# Designing a minibinder against a SUKH-3 immunity protein

The target, a SUKH-3 immunity protein from a Sphingobacterium toxin-antitoxin system: MKRITNSITSSHYIQSFAFDQVETYSLQRGEEYNAVIQMLKPERNGLKVRKEKRNNLTEIEEIRLSELDKLLGVTQYLIDDTGQFHFSSQRINTFQYDNEVVGLLKNILLTKTTDVPNWMCAPIYRDAIVLYNSSGEIVSALNICLSCEAMAIDSSNQVVADCSTYEMLRKFFQDVSHPIEI

The starting binder, a 70-residue minibinder: QKRYSFNELFDILREALPDMSPATIRRLLELFQNGEMDDRAIRRNPDAQRILAVFRRLFDGGDFRFPPRR

Computed backbone of the complex, before any changes:
Amino acid sequence: MKRITNSITSSHYIQSFAFDQVETYSLQRGEEYNAVIQMLKPERNGLKVRKEKRNNLTEIEEIRLSELDKLLGVTQYLIDDTGQFHFSSQRINTFQYDNEVVGLLKNILLTKTTDVPNWMCAPIYRDAIVLYNSSGEIVSALNICLSCEAMAIDSSNQVVADCSTYEMLRKFFQDVSHPIEI
Amino acid sequence: QKRYSFNELFDILREALPDMSPATIRRLLELFQNGEMDDRAIRRNPDAQRILAVFRRLFDGGDFRFPPRR
Repeated sequence: MKRITNSITSSHYIQSFAFDQVETYSLQRGEEYNAVIQMLKPERNGLKVRKEKRNNLTEIEEIRLSELDKLLGVTQYLIDDTGQFHFSSQRINTFQYDNEVVGLLKNILLTKTTDVPNWMCAPIYRDAIVLYNSSGEIVSALNICLSCEAMAIDSSNQVVADCSTYEMLRKFFQDVSHPIEI
Repeated sequence: QKRYSFNELFDILREALPDMSPATIRRLLELFQNGEMDDRAIRRNPDAQRILAVFRRLFDGGDFRFPPRR
């Protein structure tokens, strides 16, 4: 259970940065990703069963089981703590700051936070937004779980938004060609 | 992907832990929701440990959380 977090509202979040470019990403979905996950699950289960029944995993197999536990059991973000993009990530859009789409996104996130969704969930982040400064450096990445109605920068930094903000984000991502499920 | 409201969790916990009073369940759920149940607090509270065990079963051991309240 995650117990210690910092949070800010979506309005505070989007006003905190000077940025010149926005990219949108899809992650943790699609046939190729699902095929990878379907292969990993039986591999993990096989190692778990062998460890439990025989306690005979090699050092290499123990390392592999640990990796599988991370891939299948730990919340994953678009950009990890080493700055690496998630293996399943796909850039869908690139918009310069003056594009009307960026204005729409900003207005969605500026929605006043009044009625916060109160779900207990294990988020799977499938959509993300990356903000870049004028030097081409990433200033922030915002991970969005539409089904959980949750947003996060990383494991320690959450973003709180109104219920209506998630409804508008769903339409926004649909309109910009993210493969949003019905 | 499973998500649960506070009231849904309360009902699940009442069914799963029939010997725990509803008042205790509600109080501990509020503490979990507010982020006031850190690892140290949980180790010192057997009722919190029982509730956490139910949460772990609900999410098949995945990373779960309440949304931030702030």

The site centered on the target loop from V116 to I124, flanked by the target's N-terminus, T75, S147 to E149, and strand residues Q158 and V160. The binder met it mainly with its two terminal loops, supported by helical residues.

Structures and outcomes here were computed rather than measured, so each binding verdict is a prediction from a modeled interface. Each trial was compared with the parent, the best design up to that point.

## Around the target's central loop

Trial 1 made the change P67N in the binder's C-terminal loop, where proline had packed against target N118 and W119. The predicted effect was an improvement, and the variant became the parent. N67 made a backbone-to-backbone hydrogen bond with target W119 and also bonded to the backbones of P117, C148 and E149. Proline has no hydrogen bond donor, so asparagine probably satisfied groups that it could not.

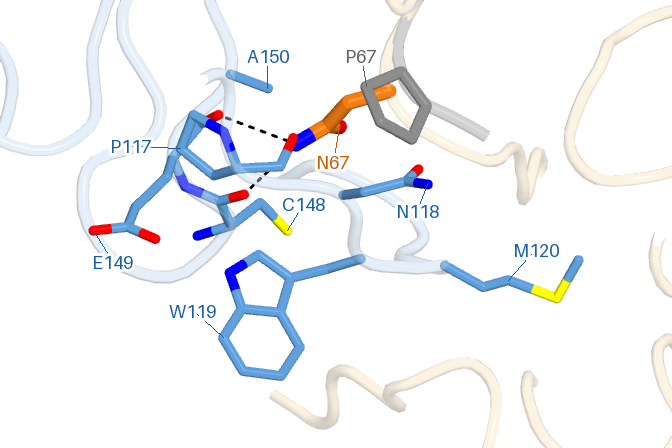
P67N near target P117, W119, C148 and E149, with the old side chain gray, the new one orange and target residues blue. Throughout, dashed lines are the polar contacts of just the one model drawn; some don't hold up in repeat predictions, and the text doesn't count them.

Trial 2 combined F55I, F59L and N67D. Both phenylalanines, in the binder's fourth helix, had packed on target M120, with F59 also covering C121 and A122, while N67 held the bonds just described. The modeled interaction suffered badly, and no reliable bound arrangement emerged. Smaller side chains may have left M120 poorly covered, and aspartate's side chain cannot donate to backbone carbonyls, but the three effects could not be separated.

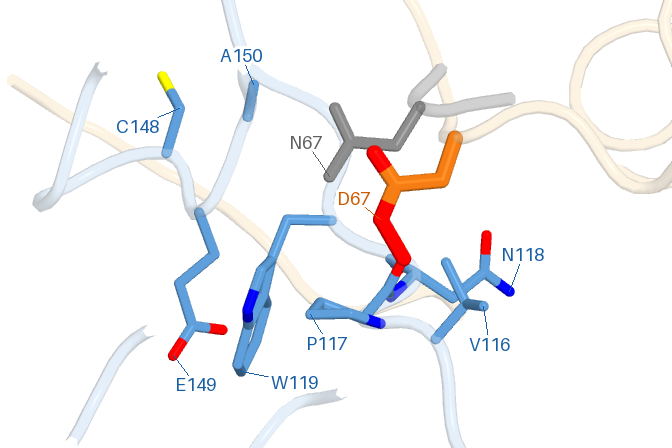
N67D near target P117, W119, C148 and E149.

Trial 3 tried P68R, replacing a loop proline that lay against target S7, Q158 and V160. With this change, the predicted interaction was undermined. Arginine only grazed target V116, Q158 and V160, suggesting that a compact ring fitted this surface better than a long, flexible, charged chain.

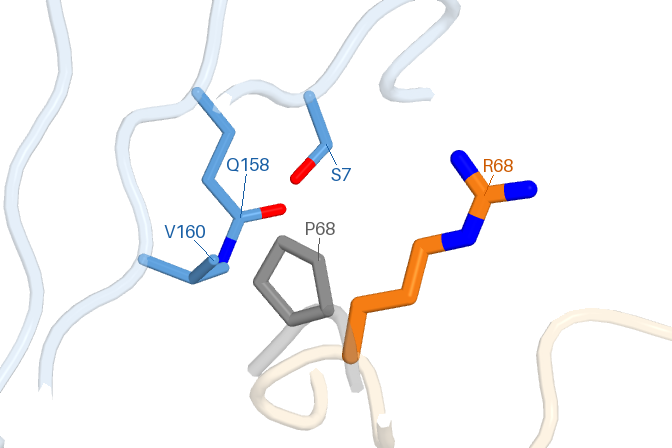
P68R with target S7, Q158 and V160.

Trial 4 introduced Q33T in the binder's second helix, where glutamine had rested on target N118. The binder ended up binding worse in the model. Threonine kept no consistent target contact, and binder F66 and P68 lost packing on target W119 and S7, although contacts appeared elsewhere. The shorter side chain probably could not span the gap.

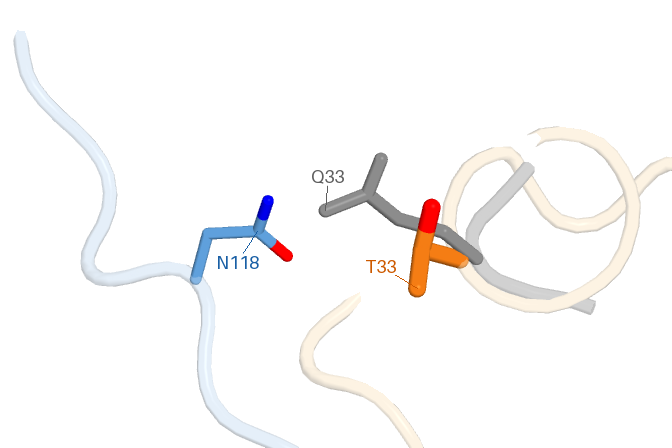
Q33T beside target N118.

## The binder's N-terminal loop

Trial 5 brought together Q1M, R3Y and N67G. Binder Q1 had packed on target C121, I124 and C148 and hydrogen-bonded to A122, R126 and S147. Binder R3 had packed on W119 and C121, bonded to the S147 backbone and formed a salt bridge with E149, while N67 bonded to nearby target backbone. The combination hurt predicted binding severely, leaving the binder's placement uncertain. It removed a positive charge and both side-chain amides at once, so no single change could be blamed.

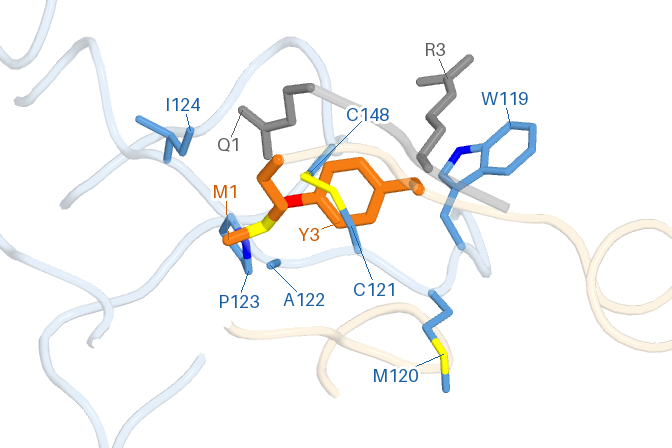
Q1M and R3Y, laid onto the parent's pose, near target W119, C121, I124 and C148.

Trial 6 tested Y4T, at a binder residue whose backbone hydrogen-bonded to that of target M120. The binding verdict, as computed, was much worse, with no dependable pose. The contacts did not explain this, since threonine offers the same backbone groups. Perhaps the aromatic ring supported the binder's own structure and held the loop in position.

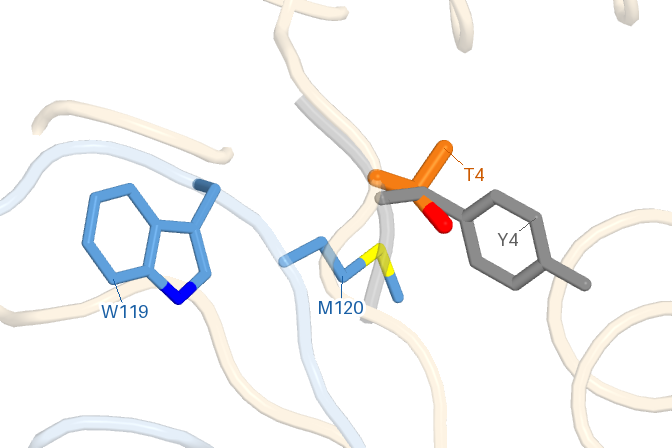
Y4T beside target W119 and M120.

## The binder's C-terminal loop and the target's N-terminus

Trial 7 combined D63E, R65Q and F66W. Binder D63 had hydrogen-bonded to target T75, R65 had paired backbones with C121 and packed on Q158, and F66 had lain on W119 and M120. The prediction was a large improvement, and all three changes entered the parent.

E63 kept the T75 bonds while adding packing on target K2 and a backbone bond with G73. Q65 kept the C121 pairing, packed on target I4 and P123, and hydrogen-bonded to Q158. W66 covered the same residues as phenylalanine. The loop seemed to engage the target's N-terminus more fully, though this trial could not apportion the credit.

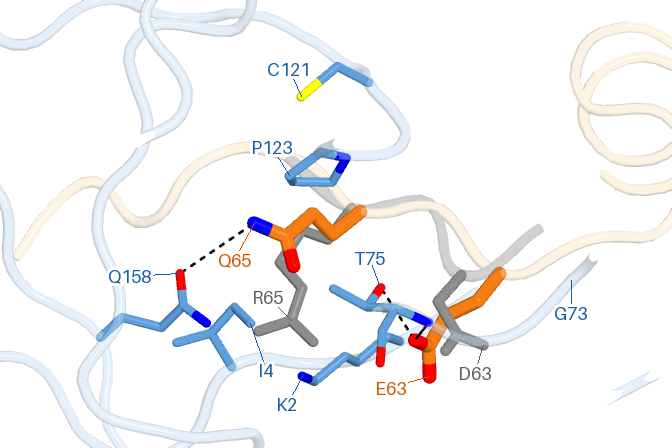
R65Q and D63E with target K2, I4, G73, T75, P123 and Q158.

Trial 8 reversed one of these with E63D, shortening the side chain that had touched target K2 and T75. The predicted interaction suffered. Aspartate retained the bonds to target G73 and T75 and packed on V74, but it lost K2, and binder Q65 lost its bond to Q158. Glutamate's extra methylene therefore appeared useful, probably for reaching the lysine.

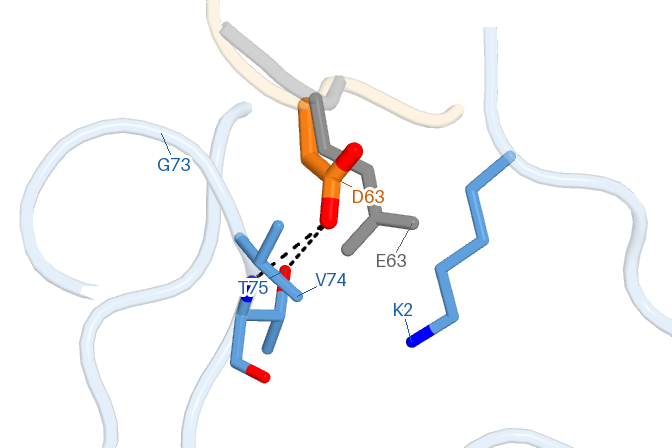
E63D with target K2, G73, V74 and T75.

Trial 9 joined Q1I, E63Q and R70F. Binder Q1 had bonded to target A122 and R126 amid nearby packing, E63 had engaged K2, G73 and T75, and R70 had made a backbone hydrogen bond to S7. Together, the changes undermined the modeled interaction. I1 only packed on target I124 and S147, and F70 lay on T9 and V160. Like aspartate, Q63 exchanged target K2 for V74, and the bond from binder Q65 to Q158 again disappeared. Position 63 may have needed charge as well as length, but the accompanying changes left that uncertain.

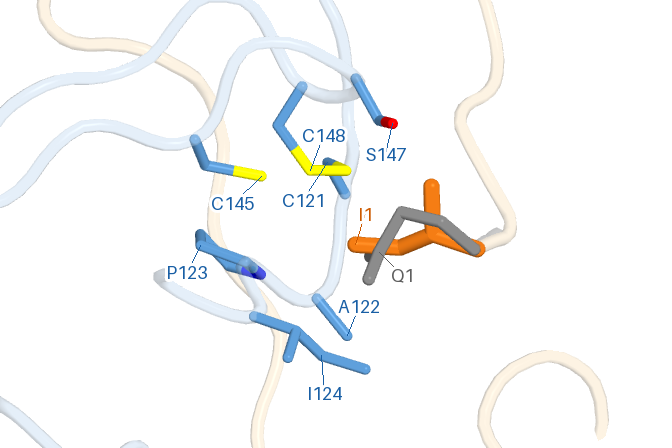
Q1I near target A122, I124, S147 and C148.

## Both flanks of the central loop

Trial 10 made K2P in the binder, whose lysine had only brushed target M120, C121, A122 and C148. The variant was expected to bind about as well as before, and the parent was retained. Proline was similarly peripheral, and a few contacts elsewhere dropped away, so this side chain apparently contributed little.

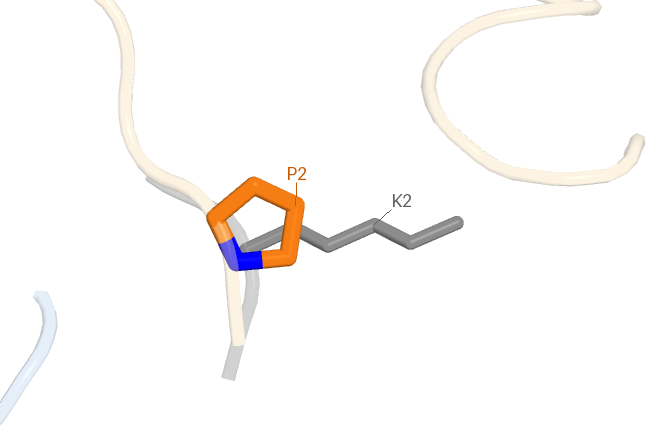
K2P in the binder, with no target residue close enough to be drawn.

Trial 11 reversed a charge with R69E, at a binder position that had made glancing contact with target V116 and N118. It hurt predicted binding. Glutamate still skimmed N118, so direct contacts offered little explanation. Longer-range repulsion from acidic target residues such as E149 was one possibility.

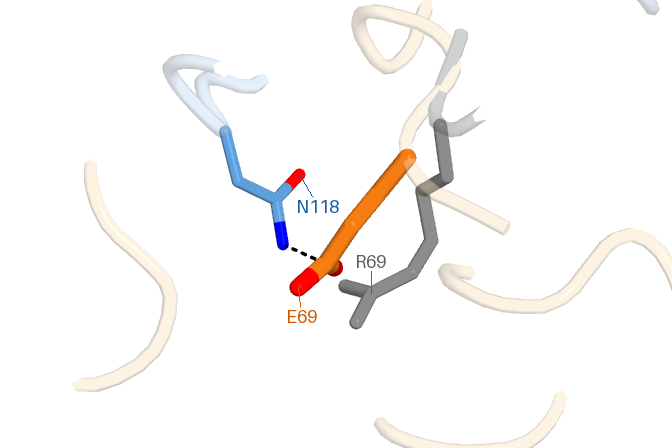
R69E beside target N118.

Trial 12 revisited Y4T in the current parent, where tyrosine still paired its backbone with target M120. The computed verdict was again much worse, with no trustworthy bound structure. The improved C-terminal loop evidently could not compensate for whatever support tyrosine provided.

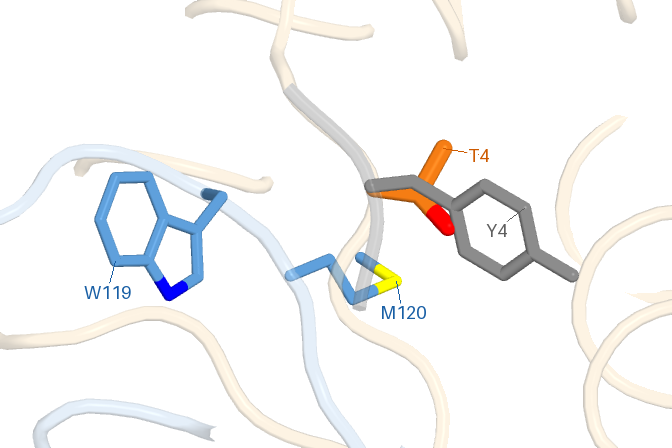
Y4T with target W119 and M120.

Trial 13 added a hydroxyl through F59Y, on the binder ring that packed over target M120, C121 and A122. This was a probable wash for binding, and it was not carried forward. Tyrosine preserved the packing and added hydrogen bonds to the backbones of M120 and C121. Their benefit may have been offset by the cost of stripping water from the hydroxyl.

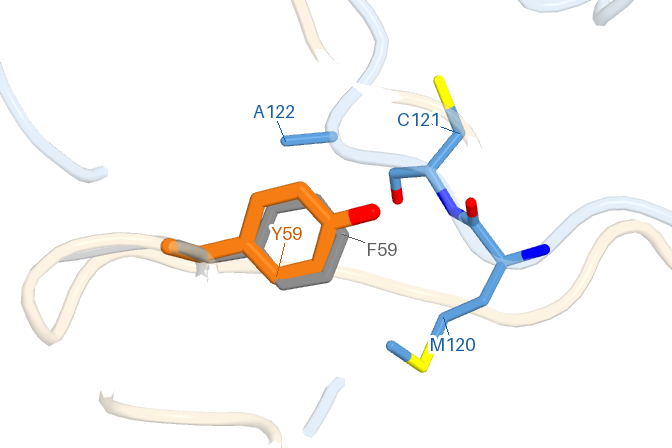
F59Y with target M120, C121 and A122.

Trial 14 tried R69K, replacing the binder arginine that sat loosely beside target V116 and N118. The modeled interaction was essentially unaffected, and arginine stayed. Lysine made only faint contact with target S7, N118 and V160. Alongside R69E, this suggested that charge mattered more here than exact shape.

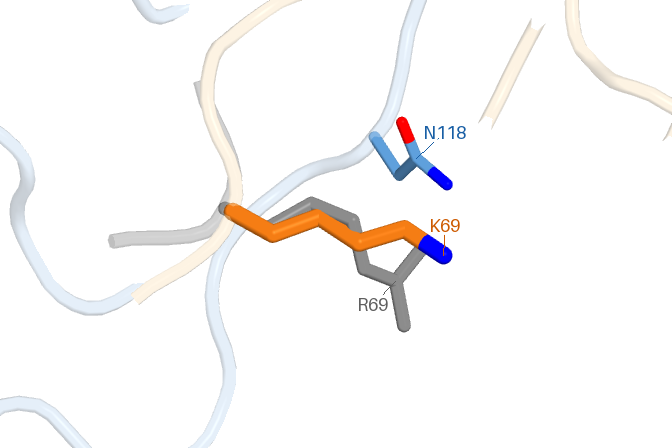
R69K beside target N118.

Trial 15 made Q65E, where binder glutamine had packed on target I4 and P123 and bonded to C121 and Q158. The predicted interaction was weakened by the change. Glutamate kept both bonds and gained a salt bridge with target K2, but it lost I4. Binder E63 also lost K2, and P68 lost I4. The two glutamates may have competed for one lysine, so that the new salt bridge came at the expense of packing.

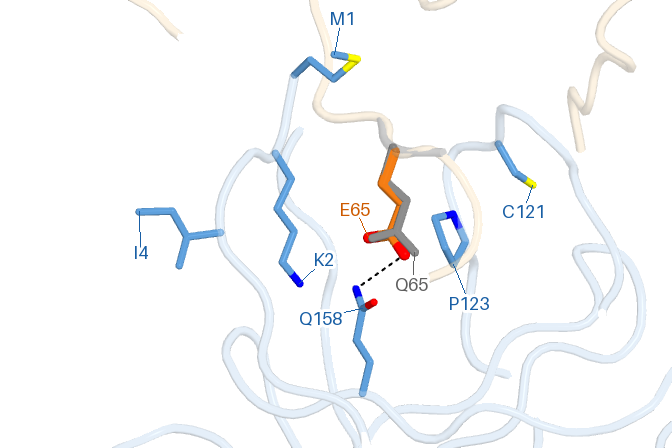
Q65E with target K2, I4, C121, P123 and Q158.

## Either side of target A122

Trial 16 introduced G62L just after the binder's fourth helix, where glycine had scarcely reached target G73. The binder ended up with better predicted binding and became the parent. L62 packed on target A122, as did binder F64, probably extending the nonpolar cover over the central loop. Binder D38 gained packing on target R3, while M37 and D39 lost a hydrogen bond and a salt bridge to it. Binder Q33 also left N118, showing that this contact was not indispensable.

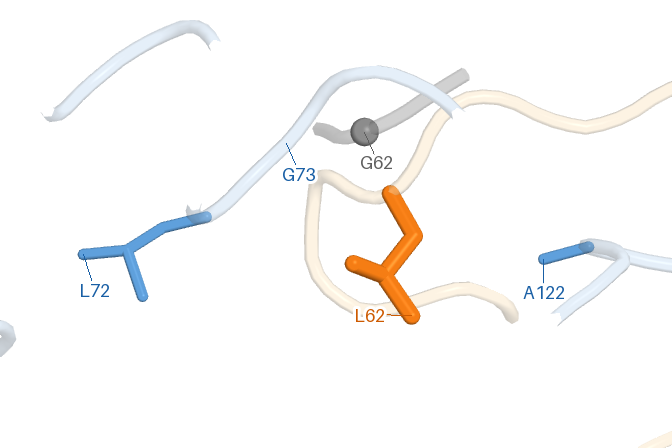
G62L with target L72, G73 and A122.

Trial 17 tested Q1I alone, replacing the binder glutamine that packed on target C121, I124 and C148 and bonded to A122, R126 and S147. It made little difference to predicted binding, and the parent stood. Isoleucine barely reached S147, so glutamine's many contacts were apparently worth little, perhaps because a chain end is mobile and well hydrated.

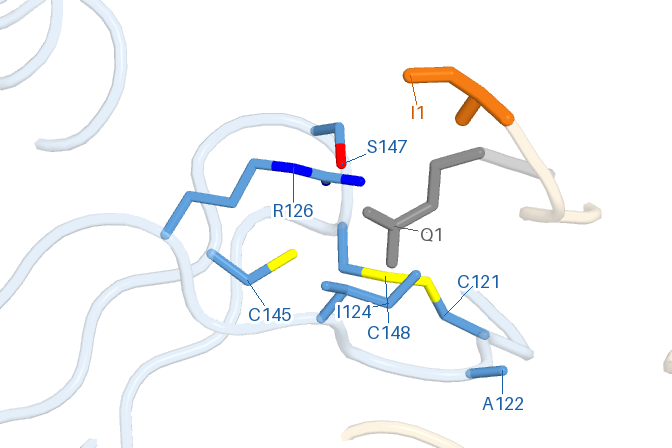
Q1I near target C121, A122, I124, R126, S147 and C148.

## What this target wants

The best design came from trial 16 and carried G62L, D63E, R65Q, F66W and P67N. It had a confidently modeled interface and was predicted to bind far better than the starting binder.

Its sequence: QKRYSFNELFDILREALPDMSPATIRRLLELFQNGEMDDRAIRRNPDAQRILAVFRRLFDGLEFQWNPRR

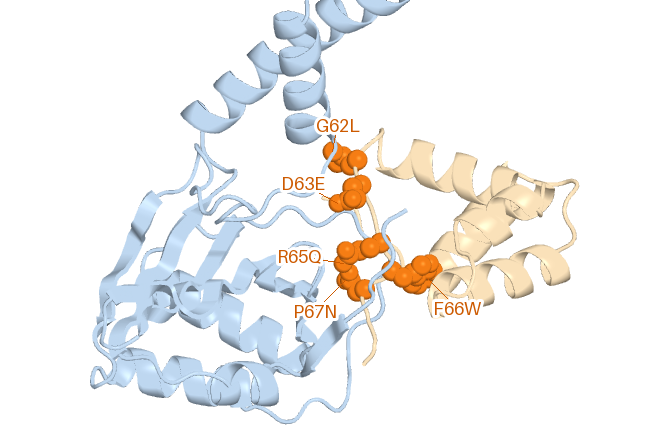
The final complex, with the target pale blue, the binder pale orange and side chains that differ from the start as orange spheres.

The predictions favored nonpolar cover over target M120 to A122, supplied by binder L9, F55, F59, L62, F64 and W66, with tyrosine also tolerated at 59. Around that patch, binder Y4, Q65 and N67 paired with the target backbone. The preferred side chains were tyrosine at 4, glutamate at 63 to reach target K2 and T75, neutral glutamine at 65, asparagine at 67, compact proline at 68 and a positive charge at 69. Binder R3 paired with target E149, although its value, like that of F55 and W66, was never tested alone.

The predictions argued against threonine at binder positions 4 and 33, aspartate at 63, arginine at 68, and glutamate at 65 or 69. Positions 1 and 2 tolerated the single changes tried. Extra hydrogen bonds or salt bridges did not by themselves improve predicted binding, particularly when existing packing was lost.